Reading a minibinder's interface with a death-on-curing family toxin

The target is a death-on-curing family toxin from a type II toxin-antitoxin system of Paracoccaceae, possibly a single domain of the protein.

Target sequence: MILPDAATLRIFHDAQLKRFGGAPGLRDPGLLEAAVGRVHSALAYVEMDAVEAAAMLCHAVLKNHAFVDGNKRTAYGALVMVLAGNGLRLKAGDMEIADMILTAAGSQDGHDVIADWLRPRVDAR

Starting binder, 82 residues: MKKFTSEEYDKIFKEFYKKNKKKMGLSKKDFKEFLKLFKELEKKLTDKELNAIVAFFKNVVKGKEDLKNFINFLKEFLKFFE

Backbone model:
Amino acid sequence: MILPDAATLRIFHDAQLKRFGGAPGLRDPGLLEAAVGRVHSALAYVEMDAVEAAAMLCHAVLKNHAFVDGNKRTAYGALVMVLAGNGLRLKAGDMEIADMILTAAGSQDGHDVIADWLRPRVDAR
Amino acid sequence: MKKFTSEEYDKIFKEFYKKNKKKMGLSKKDFKEFLKLFKELEKKLTDKELNAIVAFFKNVVKGKEDLKNFINFLKEFLKFFE
């Protein structure tokens, strides 16, 4: 399974800030490493498909607030990159995905809600 | 902290390909596409960031499908630099 590490997510975050703006910086590098590390550890102990892994990583980035700005856009990127990197295509428009991310950001739901949203919208590439 | 030239990155990936192509079933077509995408990264990323991508590649590419999947990952990654 292709799952980005914290270093890769930082690269993506920094790149999207240059394009879309926002305050730079990583508020707590330890929080990001821990959040990403939990997803990687879960893969070692629990049967998890690429949809669940994408949802869990997206949720981790979204809820840990490791970056000063751009957490939602980084969560979006993590989602799309994991799906593509594991042979899946998301059948949803960019605005539909962004709306789901915004709703998840304001919710206390776990990553399972994101996974449930993804499953009817994903097919094999 | 070691800085690599574009030629040195090519050498790293070509050695990886030569060593692993038979046991992993790596496609030459896909490998050439990967190299092309990595050249685009060289235009966008710092040496430190490129080295992180090299490490990520070596860690996750273990077979033919992994290389195809990594190409798709990079294509999505590069869209955010456009």

The target site is mostly helical, with Ile11, Phe12 and Arg19 on one stretch and Val80, Met81 and Ala84 on another, flanked by loop residues such as Ile2 and Arg125. All structures and outcomes here come from computation, not experiment. Each mutant carries changes to the binder and is compared with the baseline, the best design so far.

Does changing valine 60 to serine favour binding or disfavour it?

Prediction: It favours it. In binder helix 3, Val60 packs against the target's Ile2, which the smaller, polar serine only grazes. The contacts do not explain the gain. This mutant becomes the baseline.

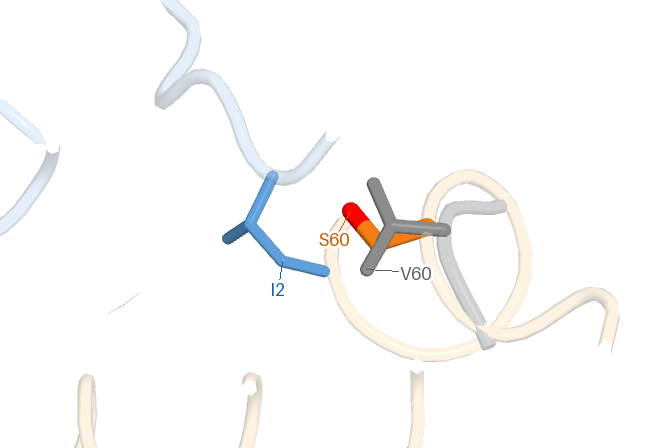
Valine 60 to serine near the target's Ile2, with the old side chain gray, the new one orange and target residues blue. Only one of the repeated predictions is pictured each time, with dashes for its possible hydrogen bonds; the text follows the consensus of the predictions, so the two can differ.

True or false: phenylalanine 73 to methionine with phenylalanine 81 to isoleucine would boost affinity.

Prediction: True, affinity goes up. Both lie in helix 4. Met73 keeps the target's Ile2 and Met81 but gives up Pro4 and Thr8, while Ile81 adds target Phe12 to its Ala15 contact. Slimmer hydrophobic side chains may fit better here, though neither change can be credited alone. Both carry forward.

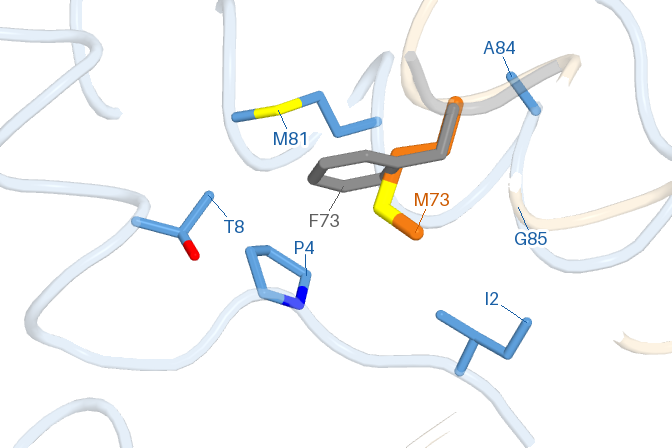
Phenylalanine 73 to methionine, with target Ile2, Pro4, Thr8 and Met81.

True or false: the phenylalanine 56 to asparagine mutant would outperform the baseline.

Prediction: False, it would underperform. From helix 3, Phe56 covers the target's Ile2, Leu3, Pro4 and Thr8, whereas asparagine meets only Asp5. Binder Leu45 and Ile53 also lose target Ile11. A small amide seems a poor cover for this largely nonpolar patch.

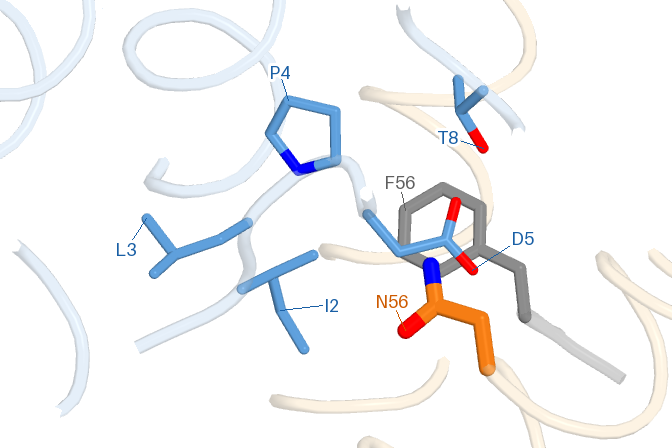
Phenylalanine 56 to asparagine, with target Ile2, Leu3, Pro4, Asp5 and Thr8.

If glutamate 49 to tyrosine and phenylalanine 56 to threonine were combined, would binding suffer?

Prediction: Yes, severely. In the baseline, Glu49 of helix 3 lies against the target's Ile11, near the like-charged Asp14. The mutant cannot be placed reliably on the target, so its contacts are unknown. Losing the Phe56 ring is a plausible cause, but the tyrosine may contribute.

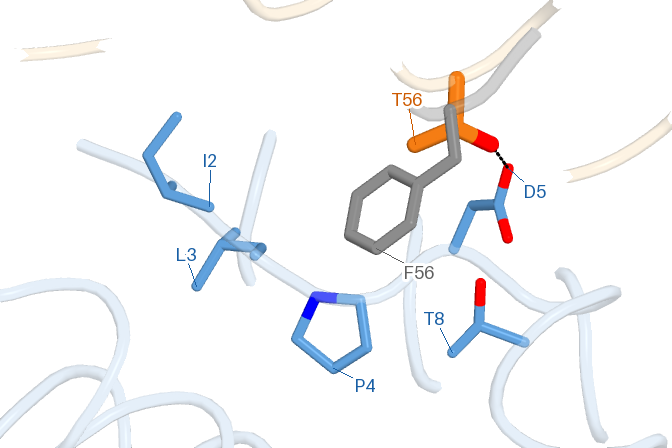
Phenylalanine 56 to threonine, with target Ile2, Leu3, Pro4 and Thr8.

Is the phenylalanine 70 to tyrosine mutant a gain, a loss or neutral for binding?

Prediction: A loss. Phe70 in helix 4 rests on the target's Ile2. Tyrosine scarcely reaches it, and binder Phe56 and Ser60 lose it too. The added hydroxyl may disturb the packing around this hydrophobic residue.

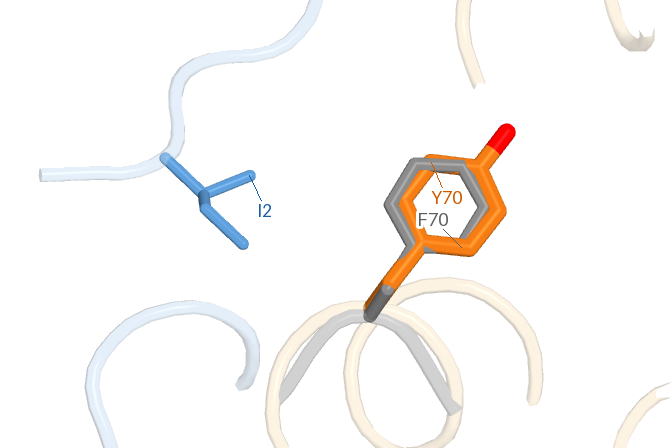
Phenylalanine 70 to tyrosine beside target Ile2.

Does phenylalanine 77 to tyrosine with glutamate 82 to glutamine favour binding or disfavour it?

Prediction: It strongly disfavours it. Phe77 in helix 4 contacts the target's Ile11, Phe12 and Met81, and tyrosine loses Ile11. At the binder's tip, Gln82 forms a backbone hydrogen bond with target Arg19, which Glu82 only brushes. A hydroxyl among nonpolar side chains seems the likelier culprit.

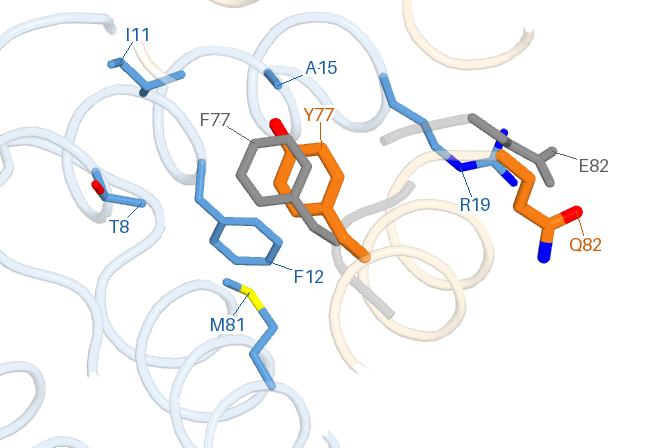
Phenylalanine 77 to tyrosine and glutamate 82 to glutamine, with target Ile11, Phe12, Arg19 and Met81.

True or false: glutamate 76 to lysine with phenylalanine 80 to leucine would raise affinity.

Prediction: False; affinity stays about level. In helix 4, Lys76 keeps the target's Val80 and adds Ala84. Leu80 retains target Phe12 and gains a backbone hydrogen bond to Gln16, but loses Tyr76 and Val80. The effects may cancel, and the baseline stands.

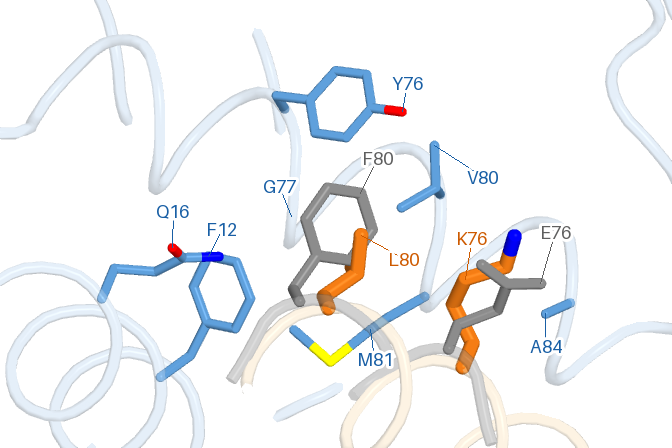
Phenylalanine 80 to leucine and glutamate 76 to lysine, with target Phe12, Gln16, Tyr76, Val80 and Ala84.

True or false: a mutant with leucine 45 to methionine and asparagine 72 to tyrosine would beat the baseline.

Prediction: False, it would bind less well. The loop residue Leu45 sits against the target's Ile11, which methionine hardly touches. Tyr72 in helix 4 meets target Ala84 and Arg125, as asparagine does. Binder Ile53 also loses Ile11, so looser packing there may be the cost.

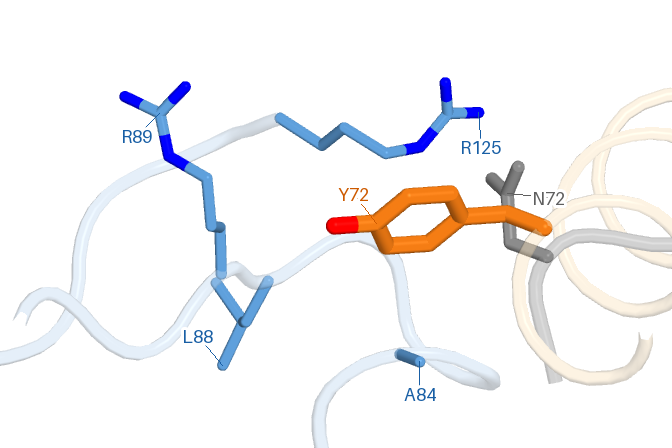
Asparagine 72 to tyrosine, with target Ala84 and Arg125.

Would binding suffer under leucine 45 to glutamine with glutamate 82 to aspartate?

Prediction: Yes, it would. Asp82 gains a backbone hydrogen bond with the target's Arg19, but polar Gln45 makes little contact with target Ile11, and binder Ile53 again loses it. Leucine seems to suit that spot, although neither replacement is tested alone.

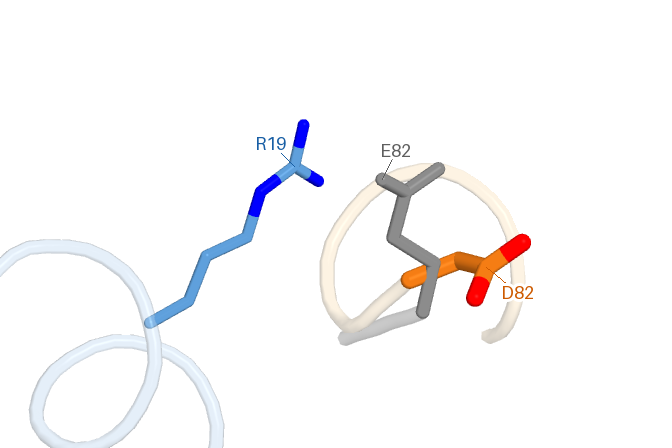
Glutamate 82 to aspartate beside target Arg19.

Is isoleucine 53 to methionine a gain, a loss or neutral?

Prediction: Neutral. Either side chain packs from helix 3 against the target's Ile11, suggesting that hydrophobic character matters more here than exact shape. Ile53 stays.

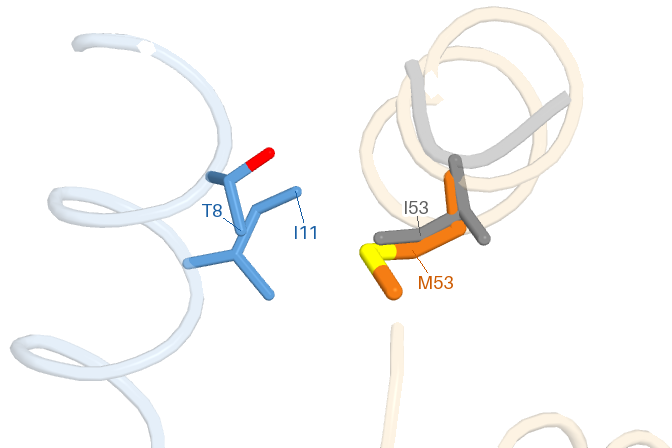
Isoleucine 53 to methionine, with target Thr8 and Ile11.

Does glutamate 76 to arginine favour binding or disfavour it?

Prediction: It disfavours it sharply. Arginine still touches the target's Val80, but binder Asn72 loses target Ala84 and binder Phe77 loses target Met81. The bulky guanidinium group may unsettle neighbouring packing. Charge alone is a doubtful explanation, since the mutant containing Lys76 holds level.

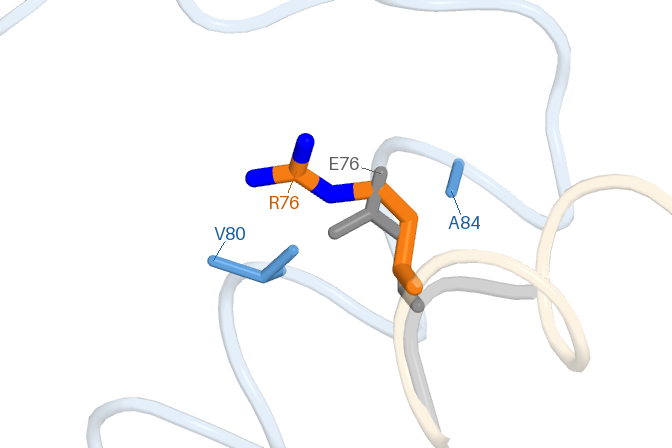
Glutamate 76 to arginine, with target Val80 and Ala84.

True or false: glutamate 15 to aspartate with phenylalanine 80 to methionine would boost affinity.

Prediction: True, and by a large margin. Position 15, in helix 1, has no lasting target contact either way. Met80 keeps the target's Phe12, Tyr76 and Val80, adds Gly77, and makes a backbone hydrogen bond to Gln16. Binder Glu82 also gains one with target Arg19. A flexible hydrophobic chain probably fits better than the rigid ring, though the changes are not separated. Both enter the baseline.

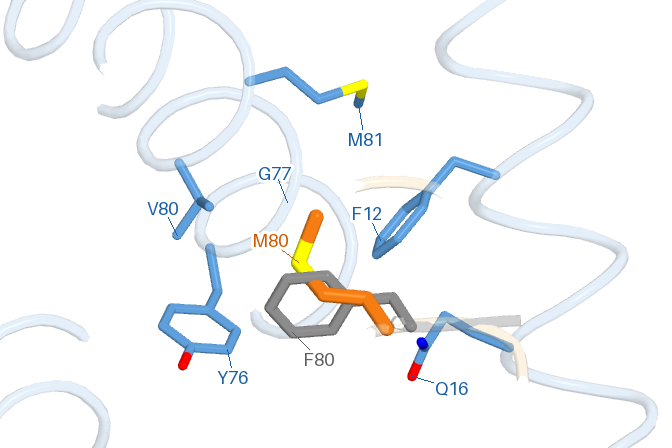
Phenylalanine 80 to methionine, with target Phe12, Gln16, Tyr76, Gly77 and Val80.

True or false: a mutant with lysine 18 to glutamate and phenylalanine 56 to asparagine would outperform this baseline.

Prediction: False, it would fall far short. Neither residue at binder position 18, in helix 1, holds a contact with the target. Asn56 again trades the target's nonpolar patch for Asp5, and binder Leu45 and Ile53 lose target Ile11. The missing ring is the likely cause.

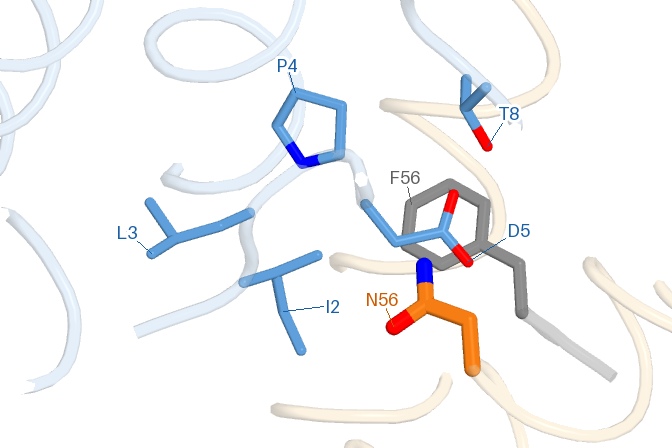
Phenylalanine 56 to asparagine, with target Ile2, Leu3, Pro4, Asp5 and Thr8.

If glycine 63 were changed to serine, would binding suffer?

Prediction: No, it would hold steady. This binder loop position makes no consistent target contact with either residue, so there is presumably little to gain or lose. Gly63 stays.

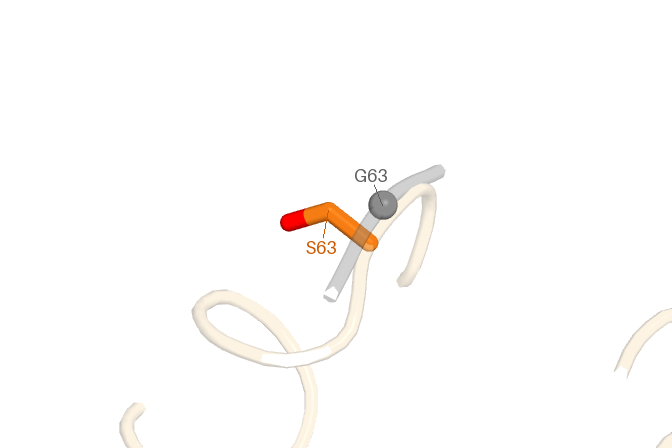
Glycine 63 to serine, with no target residue near enough to draw.

Is phenylalanine 56 to asparagine with phenylalanine 70 to tyrosine a gain, a loss or neutral?

Prediction: A loss. Here Asn56 hydrogen-bonds to the target's Asp5 and Thr8, while Tyr70 only skims target Ile2. The polar bonds apparently cannot repay the lost hydrophobic packing.

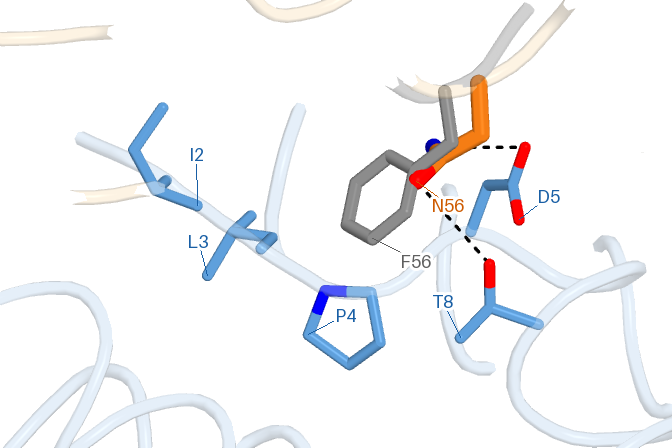
Phenylalanine 56 to asparagine, with target Pro4, Asp5 and Thr8.

Does glutamate 82 to glutamine, on its own, favour binding or disfavour it?

Prediction: Neither, it seems. Both residues make a backbone hydrogen bond with the target's Arg19, so the charge appears dispensable. Although the baseline differs, this points to Tyr77 as the problem in the earlier pairing. Glu82 stays.

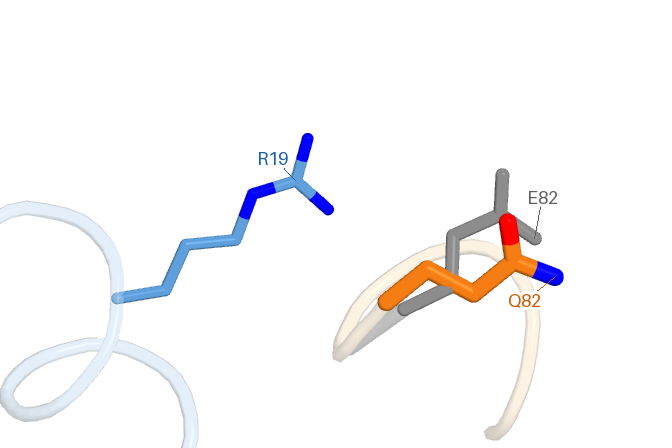
Glutamate 82 to glutamine beside target Arg19.

True or false: glutamate 49 to arginine with methionine 80 to asparagine would raise affinity.

Prediction: False; affinity drops steeply. Arg49 replaces the like-charge pairing with a salt bridge to the target's Asp14. Asn80, however, loses target Tyr76, Gly77 and Val80, keeping Phe12 and shifting its backbone hydrogen bond from Gln16 to Arg19. Lost packing probably outweighs any benefit from the bridge.

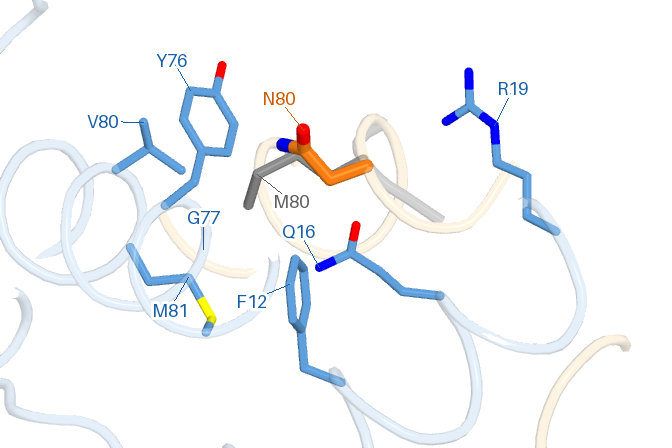
Methionine 80 to asparagine, with target Phe12, Gln16, Arg19, Tyr76, Gly77 and Val80.

True or false: a mutant with glutamate 76 to isoleucine and phenylalanine 77 to isoleucine would beat the baseline.

Prediction: False, it would trail far behind. In this baseline Glu76 forms a salt bridge with the target's Arg125, which Ile76 loses along with Ala84. Ile77 keeps target Met81 but no longer reaches Ile11 or Phe12. Either loss could matter, and hydrophobicity alone seems insufficient.

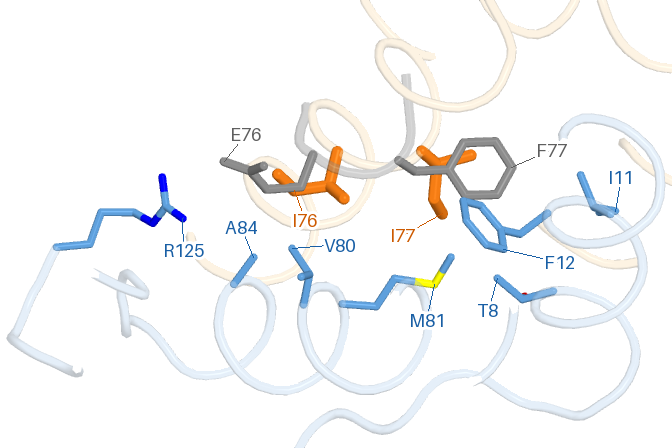
Glutamate 76 to isoleucine and phenylalanine 77 to isoleucine, with target Ile11, Phe12, Met81, Ala84 and Arg125.

If phenylalanine 56 to asparagine alone were made in the current baseline, would binding suffer?

Prediction: Yes, badly. Asn56 again meets only the target's Asp5, and binder Ile53 loses target Ile11. Binder Asp66 and Asn69 pick up target Ile2, apparently without replacing the ring. This change is thus enough for a large loss without Glu18.

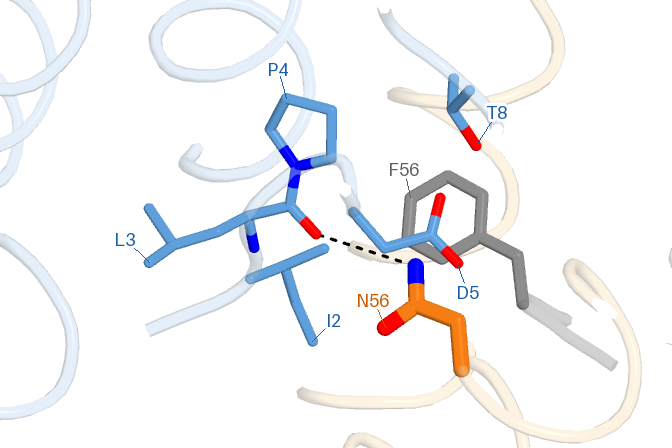
Phenylalanine 56 to asparagine, with target Ile2, Leu3, Pro4, Asp5 and Thr8.

The best design overall combines valine 60 to serine, phenylalanine 73 to methionine, phenylalanine 81 to isoleucine, glutamate 15 to aspartate and phenylalanine 80 to methionine. It is predicted to bind far better than the starting binder, with a confidently modelled interface.

Final binder: MKKFTSEEYDKIFKDFYKKNKKKMGLSKKDFKEFLKLFKELEKKLTDKELNAIVAFFKNSVKGKEDLKNFINMLKEFLKMIE

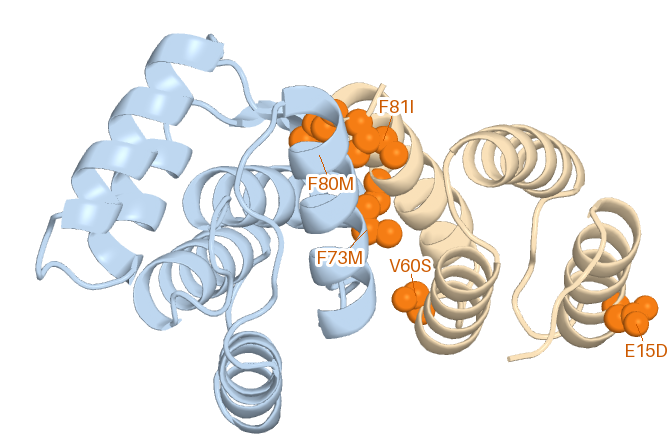
The final complex, with the target pale blue, the binder pale orange and side chains that differ from the start as orange spheres.

The predictions favour a largely hydrophobic face built from binder helices 3 and 4. Phenylalanine suits position 56, over the target's Ile2, Leu3, Pro4 and Thr8; position 70, against Ile2; and position 77, among Ile11, Phe12 and Met81. Target Ile11 is also served by leucine at binder position 45 and isoleucine or methionine at 53. Methionine at 73 and 80 and isoleucine at 81 are favoured over rings, though each arrives with a second change. Small serine suits position 60, and glutamate at 76 can pair with target Arg125, while position 82 accepts glutamate or glutamine.

The predictions argue against small polar residues at binder positions 56 and 80, tyrosine at 70 and 77, and arginine at 76. Above all, they discourage giving up hydrophobic packing in exchange for a new hydrogen bond or salt bridge.